User: The target is a DUF4258 domain-containing protein from Campylobacterales: MKYKLTGHAIDVMTSRGITIEWIERAVESPSFHTSISDFEEHFFKTIEEVSNWCLKVVVNPTSMKIVTAYFDRNMRKKGCKDEN
The starting minibinder is: EEEEEEEEEEEDEAEIILIMKILISEFLESIAEEYQENGHFSPKDERYMEKILEIFERFLKGGPGKQREAAYIIDNLLEEYREEAAEDDEEEQ

In silico complex, binder last:
């Protein structure tokens, strides 16, 4: 994985039971991703181990760091993809 | 004393501020979407906004260690908020 984990990202992943493997899947082979700004990009991946919930990984592409990660309910409703 | 664990870097102030901006933005998007669906904000939205604002005040007043702590607390408040929202969806049928 070309991204480094921030200490914040490690803390929230640990508390949420999100594995590094799931983070890697999301950033390397996303179901969907979108650029918000030069400092914020979102990667989304369905995770079969968690009932195909949609994992959202937030990165800073300028610093190449993972900011946070969580399961995104809204994107799960959209099938973990851009409906537009 | 700046010994890093191999997988972790300490955030500088600019990075902590960006993390906080992202967290606050995520919450605002969540309540806006709920407003679009329901035509009003829920008591849940108001409760979590109040909690987030209290912690954000600590962020504004603190140095780097307090800023990182506040970001962690707010990220977890968002997780609690999302868990409550998921429970509401399960009962929507």
């Amino acid at each position: 994985m070309k991204y480094k984990l921030t200490g914040h990202a490690i803390d929230v992943m640990t508390s949420r039971g999100i594995t590094i493997e799931w983070i890697e899947r999301a950033v390397e082979s996303p179901s969907f991703h979108t650029s918000i700004s030069d400092f914020e990009e979102h990667f989304f991946k369905t995770i079969e181990e968690v009932s195909n919930w949609c994992l959202k990984v937030v990165v800073n592409p300028t610093s190449m760091k993972i900011v946070t990660a969580y399961f995104d309910r809204n994107m799960r409703k959209k099938g973990c993809k851009d409906e537009n | 004393e700046e010994e890093e664990e191999e997988e972790e870097e300490e955030e500088d102030e600019a990075e902590i501020i960006l993390i906080m901006k992202i967290l606050i933005s995520e919450f605002l998007e969540s309540i806006a979407e709920e407003y679009q669906e329901n035509g009003h904000f829920s008591p849940k939205d108001e409760r979590y906004m109040e909690k987030i604002l209290e912690i954000f005040e600590r962020f504004l007043k603190g140095g780097p260690g307090k800023q990182r702590e506040a970001a962690y607390i707010i990220d977890n408040l968002l997780e609690e908020y999302r868990e409550e929202a998921a429970e509401d969806d399960e009962e929507e049928q």

Advisor: All structures and binding effects here are computed rather than measured.

User: The first variant puts lysine in place of Glu15, which salt-bridges target Lys65, and isoleucine in place of Asn76, which grazes target Val12, Ser15 and Arg16. Is it predicted to bind more tightly than the start?

Advisor: No, less tightly. The binder adopts a different pose, with its Lys15 against target Glu49 and its Ile76 lacking steady contact. Reversing the charge beside target Lys65 may be responsible.

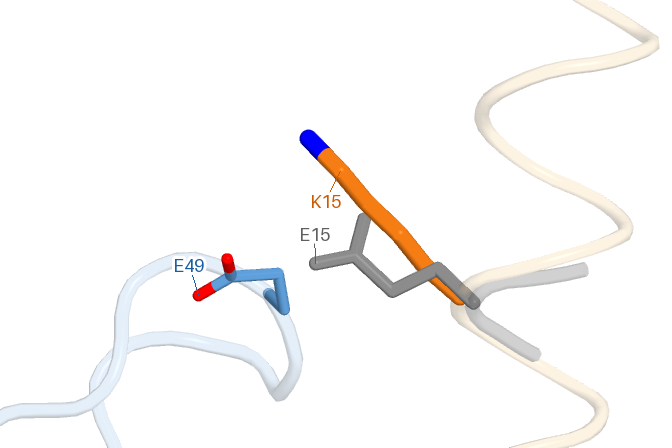
Lysine (orange) in place of Glu15 (gray) near target Glu49 (blue), with the old binder laid onto the new pose. Each close-up shows one of several predicted models, with close polar atoms joined by dashes; a bond that most other predictions lack is treated as absent in the text.

User: Characterise the binding outcome of leucine in place of both Glu8, which touches target Ile10, and Ile19, which touches target His8 and Val67.

Advisor: Predicted binding is about unchanged, so neither is kept. Leu8 still meets target Ile10, while Leu19 meets target Val67 and Thr68, suggesting that a similarly sized hydrophobic side chain serves there.

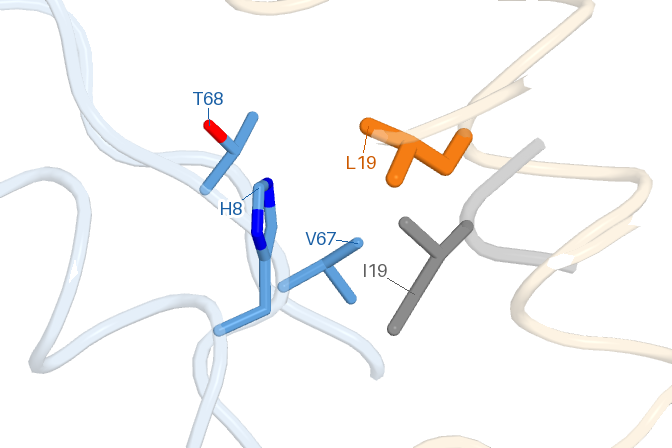
Leucine in place of Ile19, with target His8, Val67 and Thr68.

User: Next come asparagine in place of Glu15 and aspartate in place of both Glu26 and Ala86. Glu15 pairs with target Lys65, Glu26 bonds to target Lys56 and Tyr70 near Glu40, and Ala86 grazes target Arg73. Will the target be bound less tightly?

Advisor: No, more tightly by prediction, making this the running best. In a shifted pose, Asn15 hydrogen-bonds to target Asn60, and Asp26 to target Asn74, though near the target's acidic Asp72. Asp86 meets target Trp53 and salt-bridges target Arg73 and Arg76. That charge pairing plausibly helps, but no mutation is isolated.

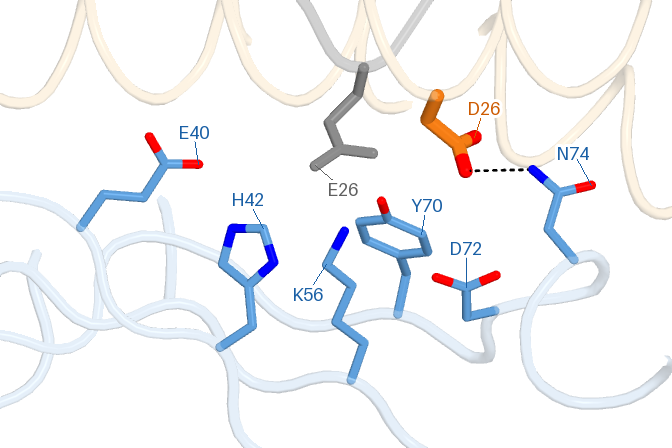
Aspartate in place of Glu26, with target Glu40, Lys56, Tyr70, Asp72 and Asn74.

User: Take tyrosine in place of Glu33, which grazes target Asn74 and Lys78, and glutamate in place of Asn76, now hydrogen-bonded to target Arg16. Does this variant bind more tightly than the running best?

Advisor: No, it is predicted to bind far less tightly. Neither new residue holds a steady contact, and binder Asn15 loses its bond to target Asn60. The lost hydrogen bonds may explain the drop.

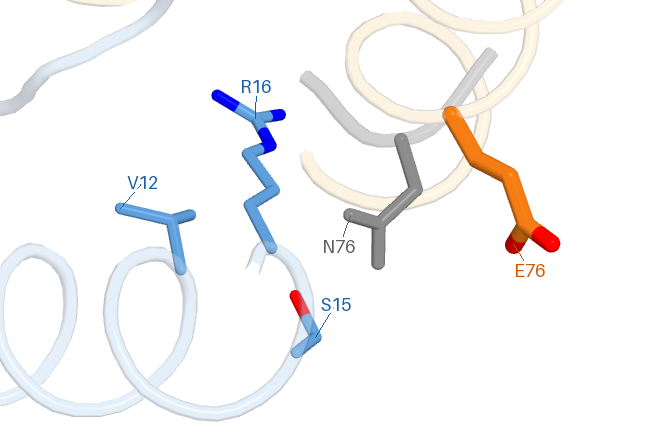
Glutamate in place of Asn76, with target Val12, Ser15 and Arg16.

User: Characterise valine in place of Ile22, which rests against target Glu40 and Val58, with lysine in place of Gln36, which has no steady contact.

Advisor: Modelled binding improves, and both mutations join the running best. Val22 keeps target Val58, and Lys36 stays off the interface. Binder Leu18 now reaches target Val58, and binder Glu11 bonds to target Ser63. The smaller valine may let the first helix settle better, though the lysine could contribute.

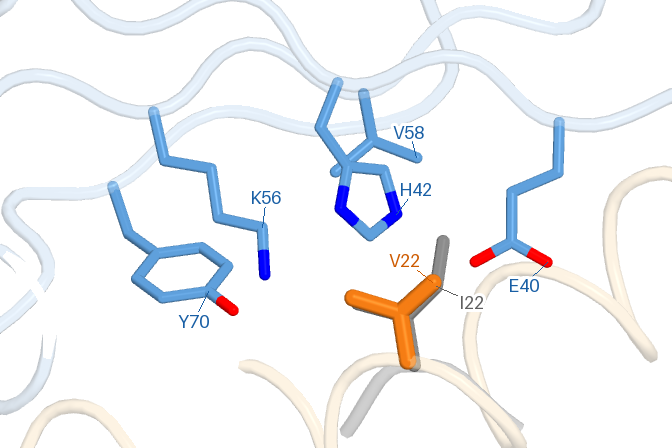
Valine in place of Ile22, with target Glu40, His42 and Val58.

User: Consider lysine in place of Glu29, histidine in place of Leu78 and valine in place of Ala85. Glu29 touches target Asn74 and pairs with target Lys78, Leu78 has no steady contact, and Ala85 touches target Arg73. Will binding be less tight?

Advisor: Yes, less tight in the prediction. Lys29 only grazes target Asn74, His78 meets target Tyr70, and Val85 keeps target Arg73. Losing the salt bridge is a likely cost.

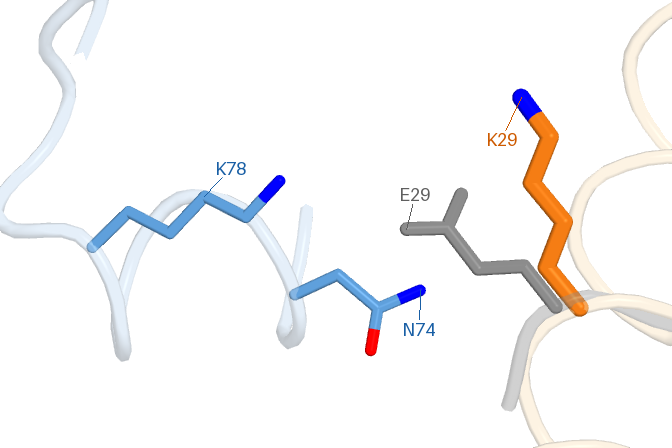
Lysine in place of Glu29, with target Asn74 and Lys78.

User: Now histidine in place of Leu78 comes with asparagine in place of Arg82, which lies against target Tyr70 and Arg73, near target Arg16. Does this bind more tightly than the running best?

Advisor: No, about as tightly by computation, so neither is kept. His78 touches target Tyr70, and Asn82 retains target Arg73. The histidine's contact and reduced repulsion from target Arg16 may offset the lost arginine packing.

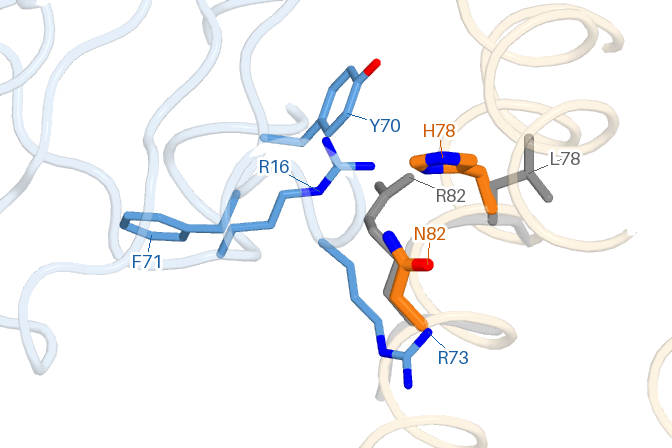
Asparagine in place of Arg82 and histidine in place of Leu78, with target Arg16, Tyr70 and Arg73.

User: Characterise glutamine in place of Glu9, now without steady contact, and isoleucine in place of Glu79, which salt-bridges target Arg16.

Advisor: Predicted binding is impaired. Gln9 stays off the interface, while Ile79 touches target Arg16 but cannot pair with its charge, probably the main loss.

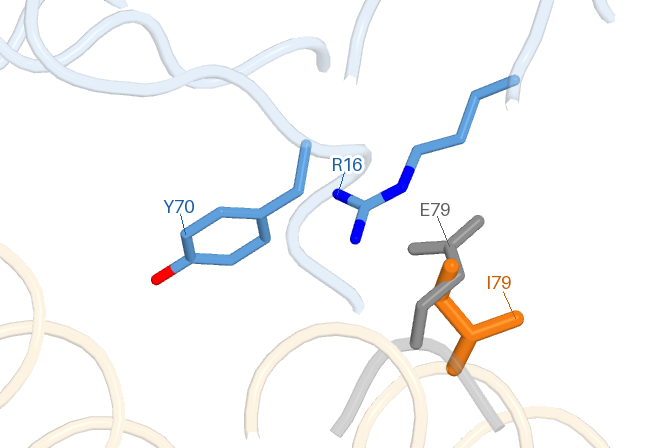
Isoleucine in place of Glu79, with target Arg16 and Tyr70.

User: Suppose isoleucine in place of Glu79 comes with leucine in place of both Glu5, which lacks steady contact, and Ala71, which grazes target His8. Will the target be bound less tightly?

Advisor: Yes, less tightly, as modelled. Leu5 finds no partner, Leu71 skims target His8, and Ile79 hardly reaches target Arg16. The missing salt bridge is again a plausible cause, alongside binder Asn15's lost bond to target Asn60.

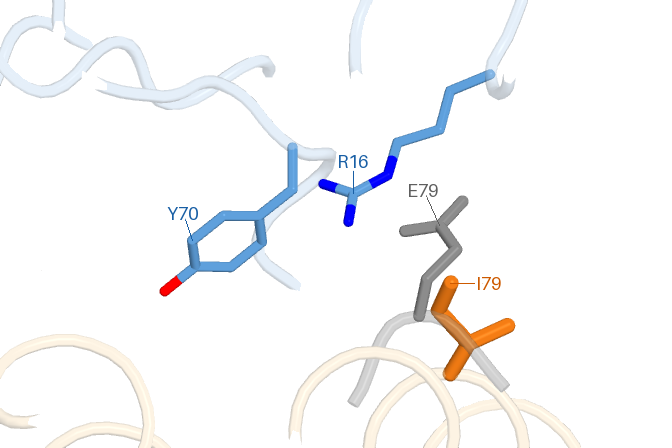
Isoleucine in place of Glu79, beside target Arg16 and Tyr70.

User: Combine lysine in place of Glu29, leucine in place of Ala71 and asparagine in place of Arg82, whose target neighbours include Lys78, His8 and Tyr70, respectively. Does this variant bind more tightly?

Advisor: No, far less tightly by prediction. Lys29 loses the salt bridge, Leu71 presses against target His8, and Asn82 only skims target Arg73. The charge reversal and extra bulk may together unseat the first helix, which loses contact with target Asn60.

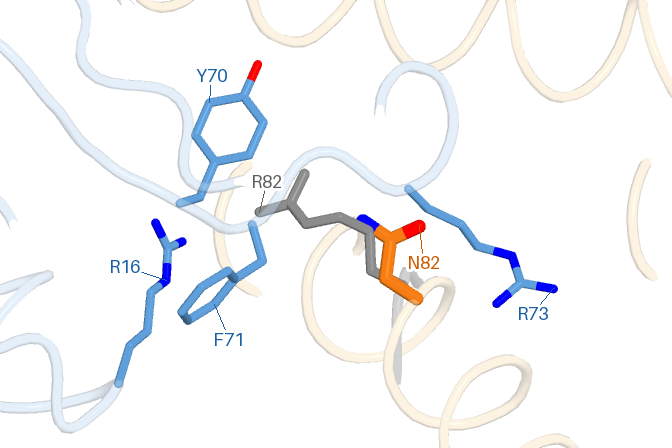
Asparagine in place of Arg82, with target Arg16, Tyr70 and Arg73.

User: Characterise just leucine in place of Ala71, beside target His8, and histidine in place of Leu78, which lacks a steady partner.

Advisor: Computed binding is greatly impaired. Leu71 meets target His8, and His78 meets target Tyr70. Since the histidine is tolerated in another variant, crowding by the leucine seems likelier, though neither is tested alone.

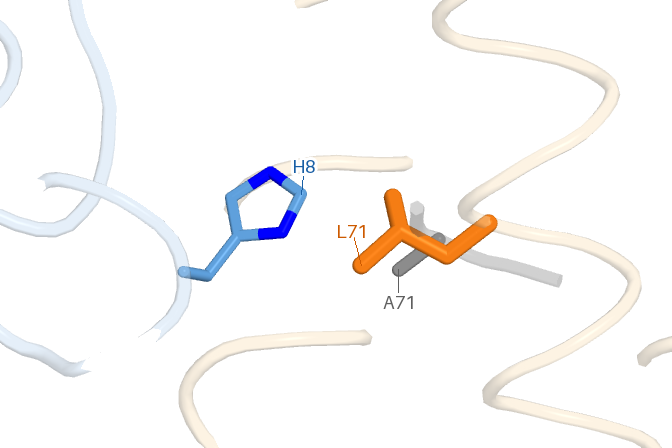
Leucine in place of Ala71, with target His8.

User: Take glutamate in place of Asp12, serine in place of Arg47 and glutamate in place of Ile73, all binder positions without steady target contact. Will binding be less tight?

Advisor: No, it is expected to be about equally tight, and the running best stands. The new residues also stay off the interface, which probably explains the tolerance.

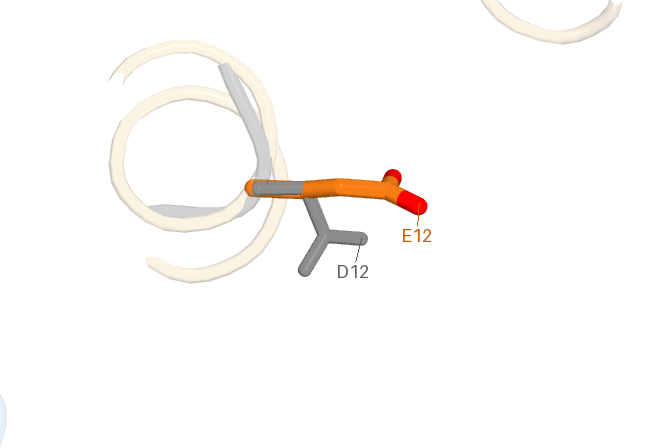
Glutamate in place of Asp12, with no target residue close enough to draw.

User: What about alanine in place of Ile19, which touches target His8 and Val67, plus histidine in place of the unengaged Leu78? Does that bind more tightly?

Advisor: No, far less tightly in the prediction. Ala19 touches target Val67 and Thr68 but loses His8, and binder His78 again meets target Tyr70. Alanine probably leaves space that isoleucine or leucine fills.

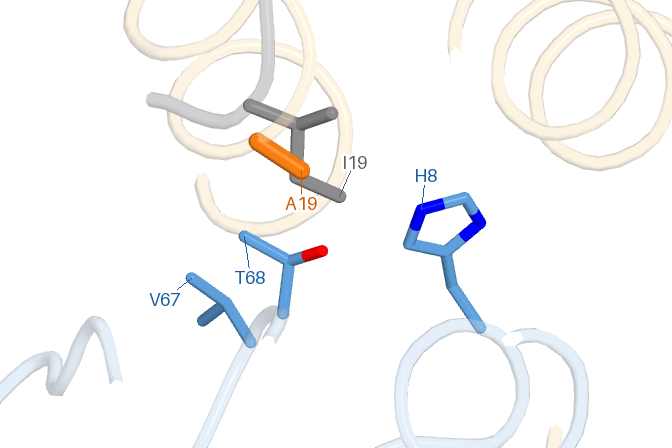
Alanine in place of Ile19, with target His8, Val67 and Thr68.

User: Characterise histidine in place of Lys21, methionine in place of Glu79 and leucine in place of Ala85. Lys21 pairs with target Glu40, Glu79 pairs with target Arg16, and Ala85 touches target Arg73.

Advisor: Modelled binding is impaired. His21 hydrogen-bonds to target Glu40, while Met79 and Leu85 keep their neighbours. These contacts apparently cannot replace the salt bridges.

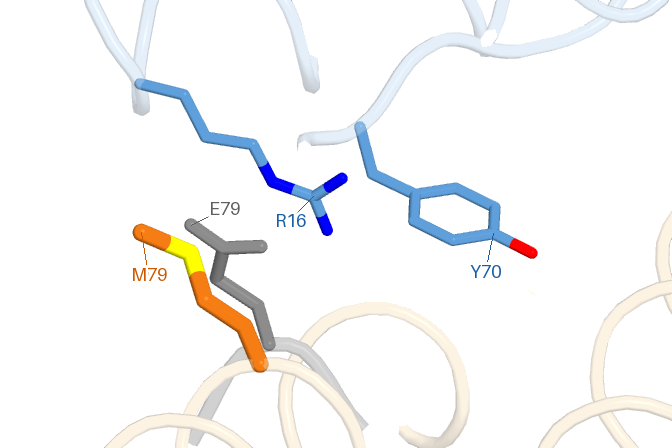
Methionine in place of Glu79, with target Arg16 and Tyr70.

User: Consider lysine in place of Leu18, phenylalanine in place of Tyr72 and valine in place of Asn76. Leu18 lies against target Glu40, Val58, Asn60 and Val67, Tyr72 against target His8, Asp11 and Val12, and Asn76 bonds to target Arg16. Will binding be less tight?

Advisor: Yes, far less tight by computation, with a different pose. Lys18 has no steady contact, Phe72 meets target His8, Val12 and Thr68, and Val76 moves to target Asn60, Lys65 and Val67. A charge probably suits Leu18's valine patch poorly, but the rearrangement obscures individual effects.

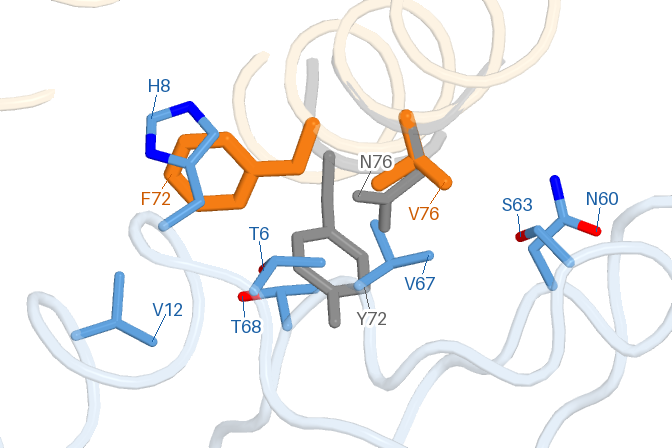
Phenylalanine in place of Tyr72 and valine in place of Asn76, with target His8, Val12, Asn60 and Val67, and the old binder laid onto the new pose.

User: Take tyrosine in place of Glu29, methionine in place of Glu79 and aspartate in place of Arg82. The glutamates pair with target Lys78 and Arg16, and the arginine touches target Tyr70 and Arg73. Does this bind more tightly?

Advisor: No, it is predicted to bind far less tightly. Tyr29 hydrogen-bonds to target Lys78, Met79 touches target Arg16, and Asp82 makes a backbone hydrogen bond with target Arg73. Giving up the glutamates' salt bridges likely outweighs these contacts.

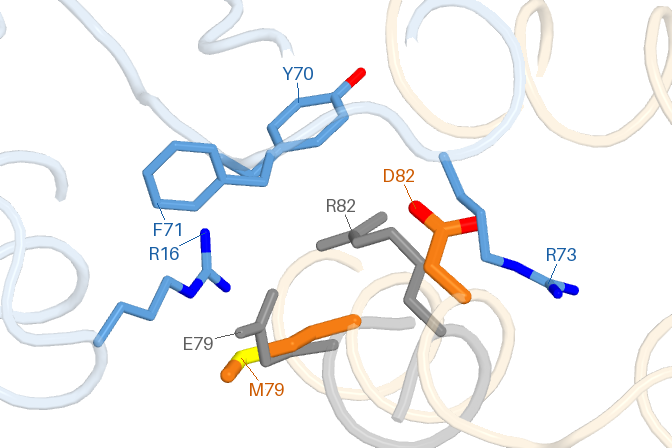
Aspartate in place of Arg82 and methionine in place of Glu79, with target Arg16, Tyr70 and Arg73.

User: Which design is best overall?

Advisor: The one carrying Asn15, Val22, Asp26, Lys36 and Asp86, predicted to bind far better than the start: EEEEEEEEEEEDEANIILIMKVLISDFLESIAEEYKENGHFSPKDERYMEKILEIFERFLKGGPGKQREAAYIIDNLLEEYREEADEDDEEEQ

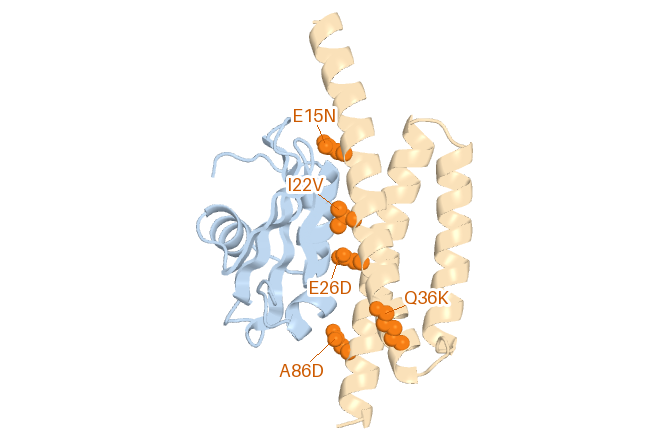
The final complex, target pale blue and binder pale orange, with side chains that differ from the start as orange spheres.

User: What does this target want from a binder?

Advisor: The predictions favor a hydrophobic centre with polar and charged partners around it, though individual roles are inferred from combined mutations. On the binder's first helix, that means Leu18, isoleucine or leucine at 19, and Val22 over target Val58 and Val67. Around them, Asn15 bonds to target Asn60, and Lys21, Asp26 and Glu29 pair with target Glu40, Lys56 and Lys78, respectively.

On the third helix, Tyr72 covers target His8 and Val12, binder Asp75, Asn76 and Glu79 engage target Arg16, and Asp86 pairs with target Arg73 and Arg76. The predictions favor keeping acids at binder positions 29 and 79, and avoiding lysine at 15 or 18, alanine at 19, added bulk at 71 and replacement of Asn76.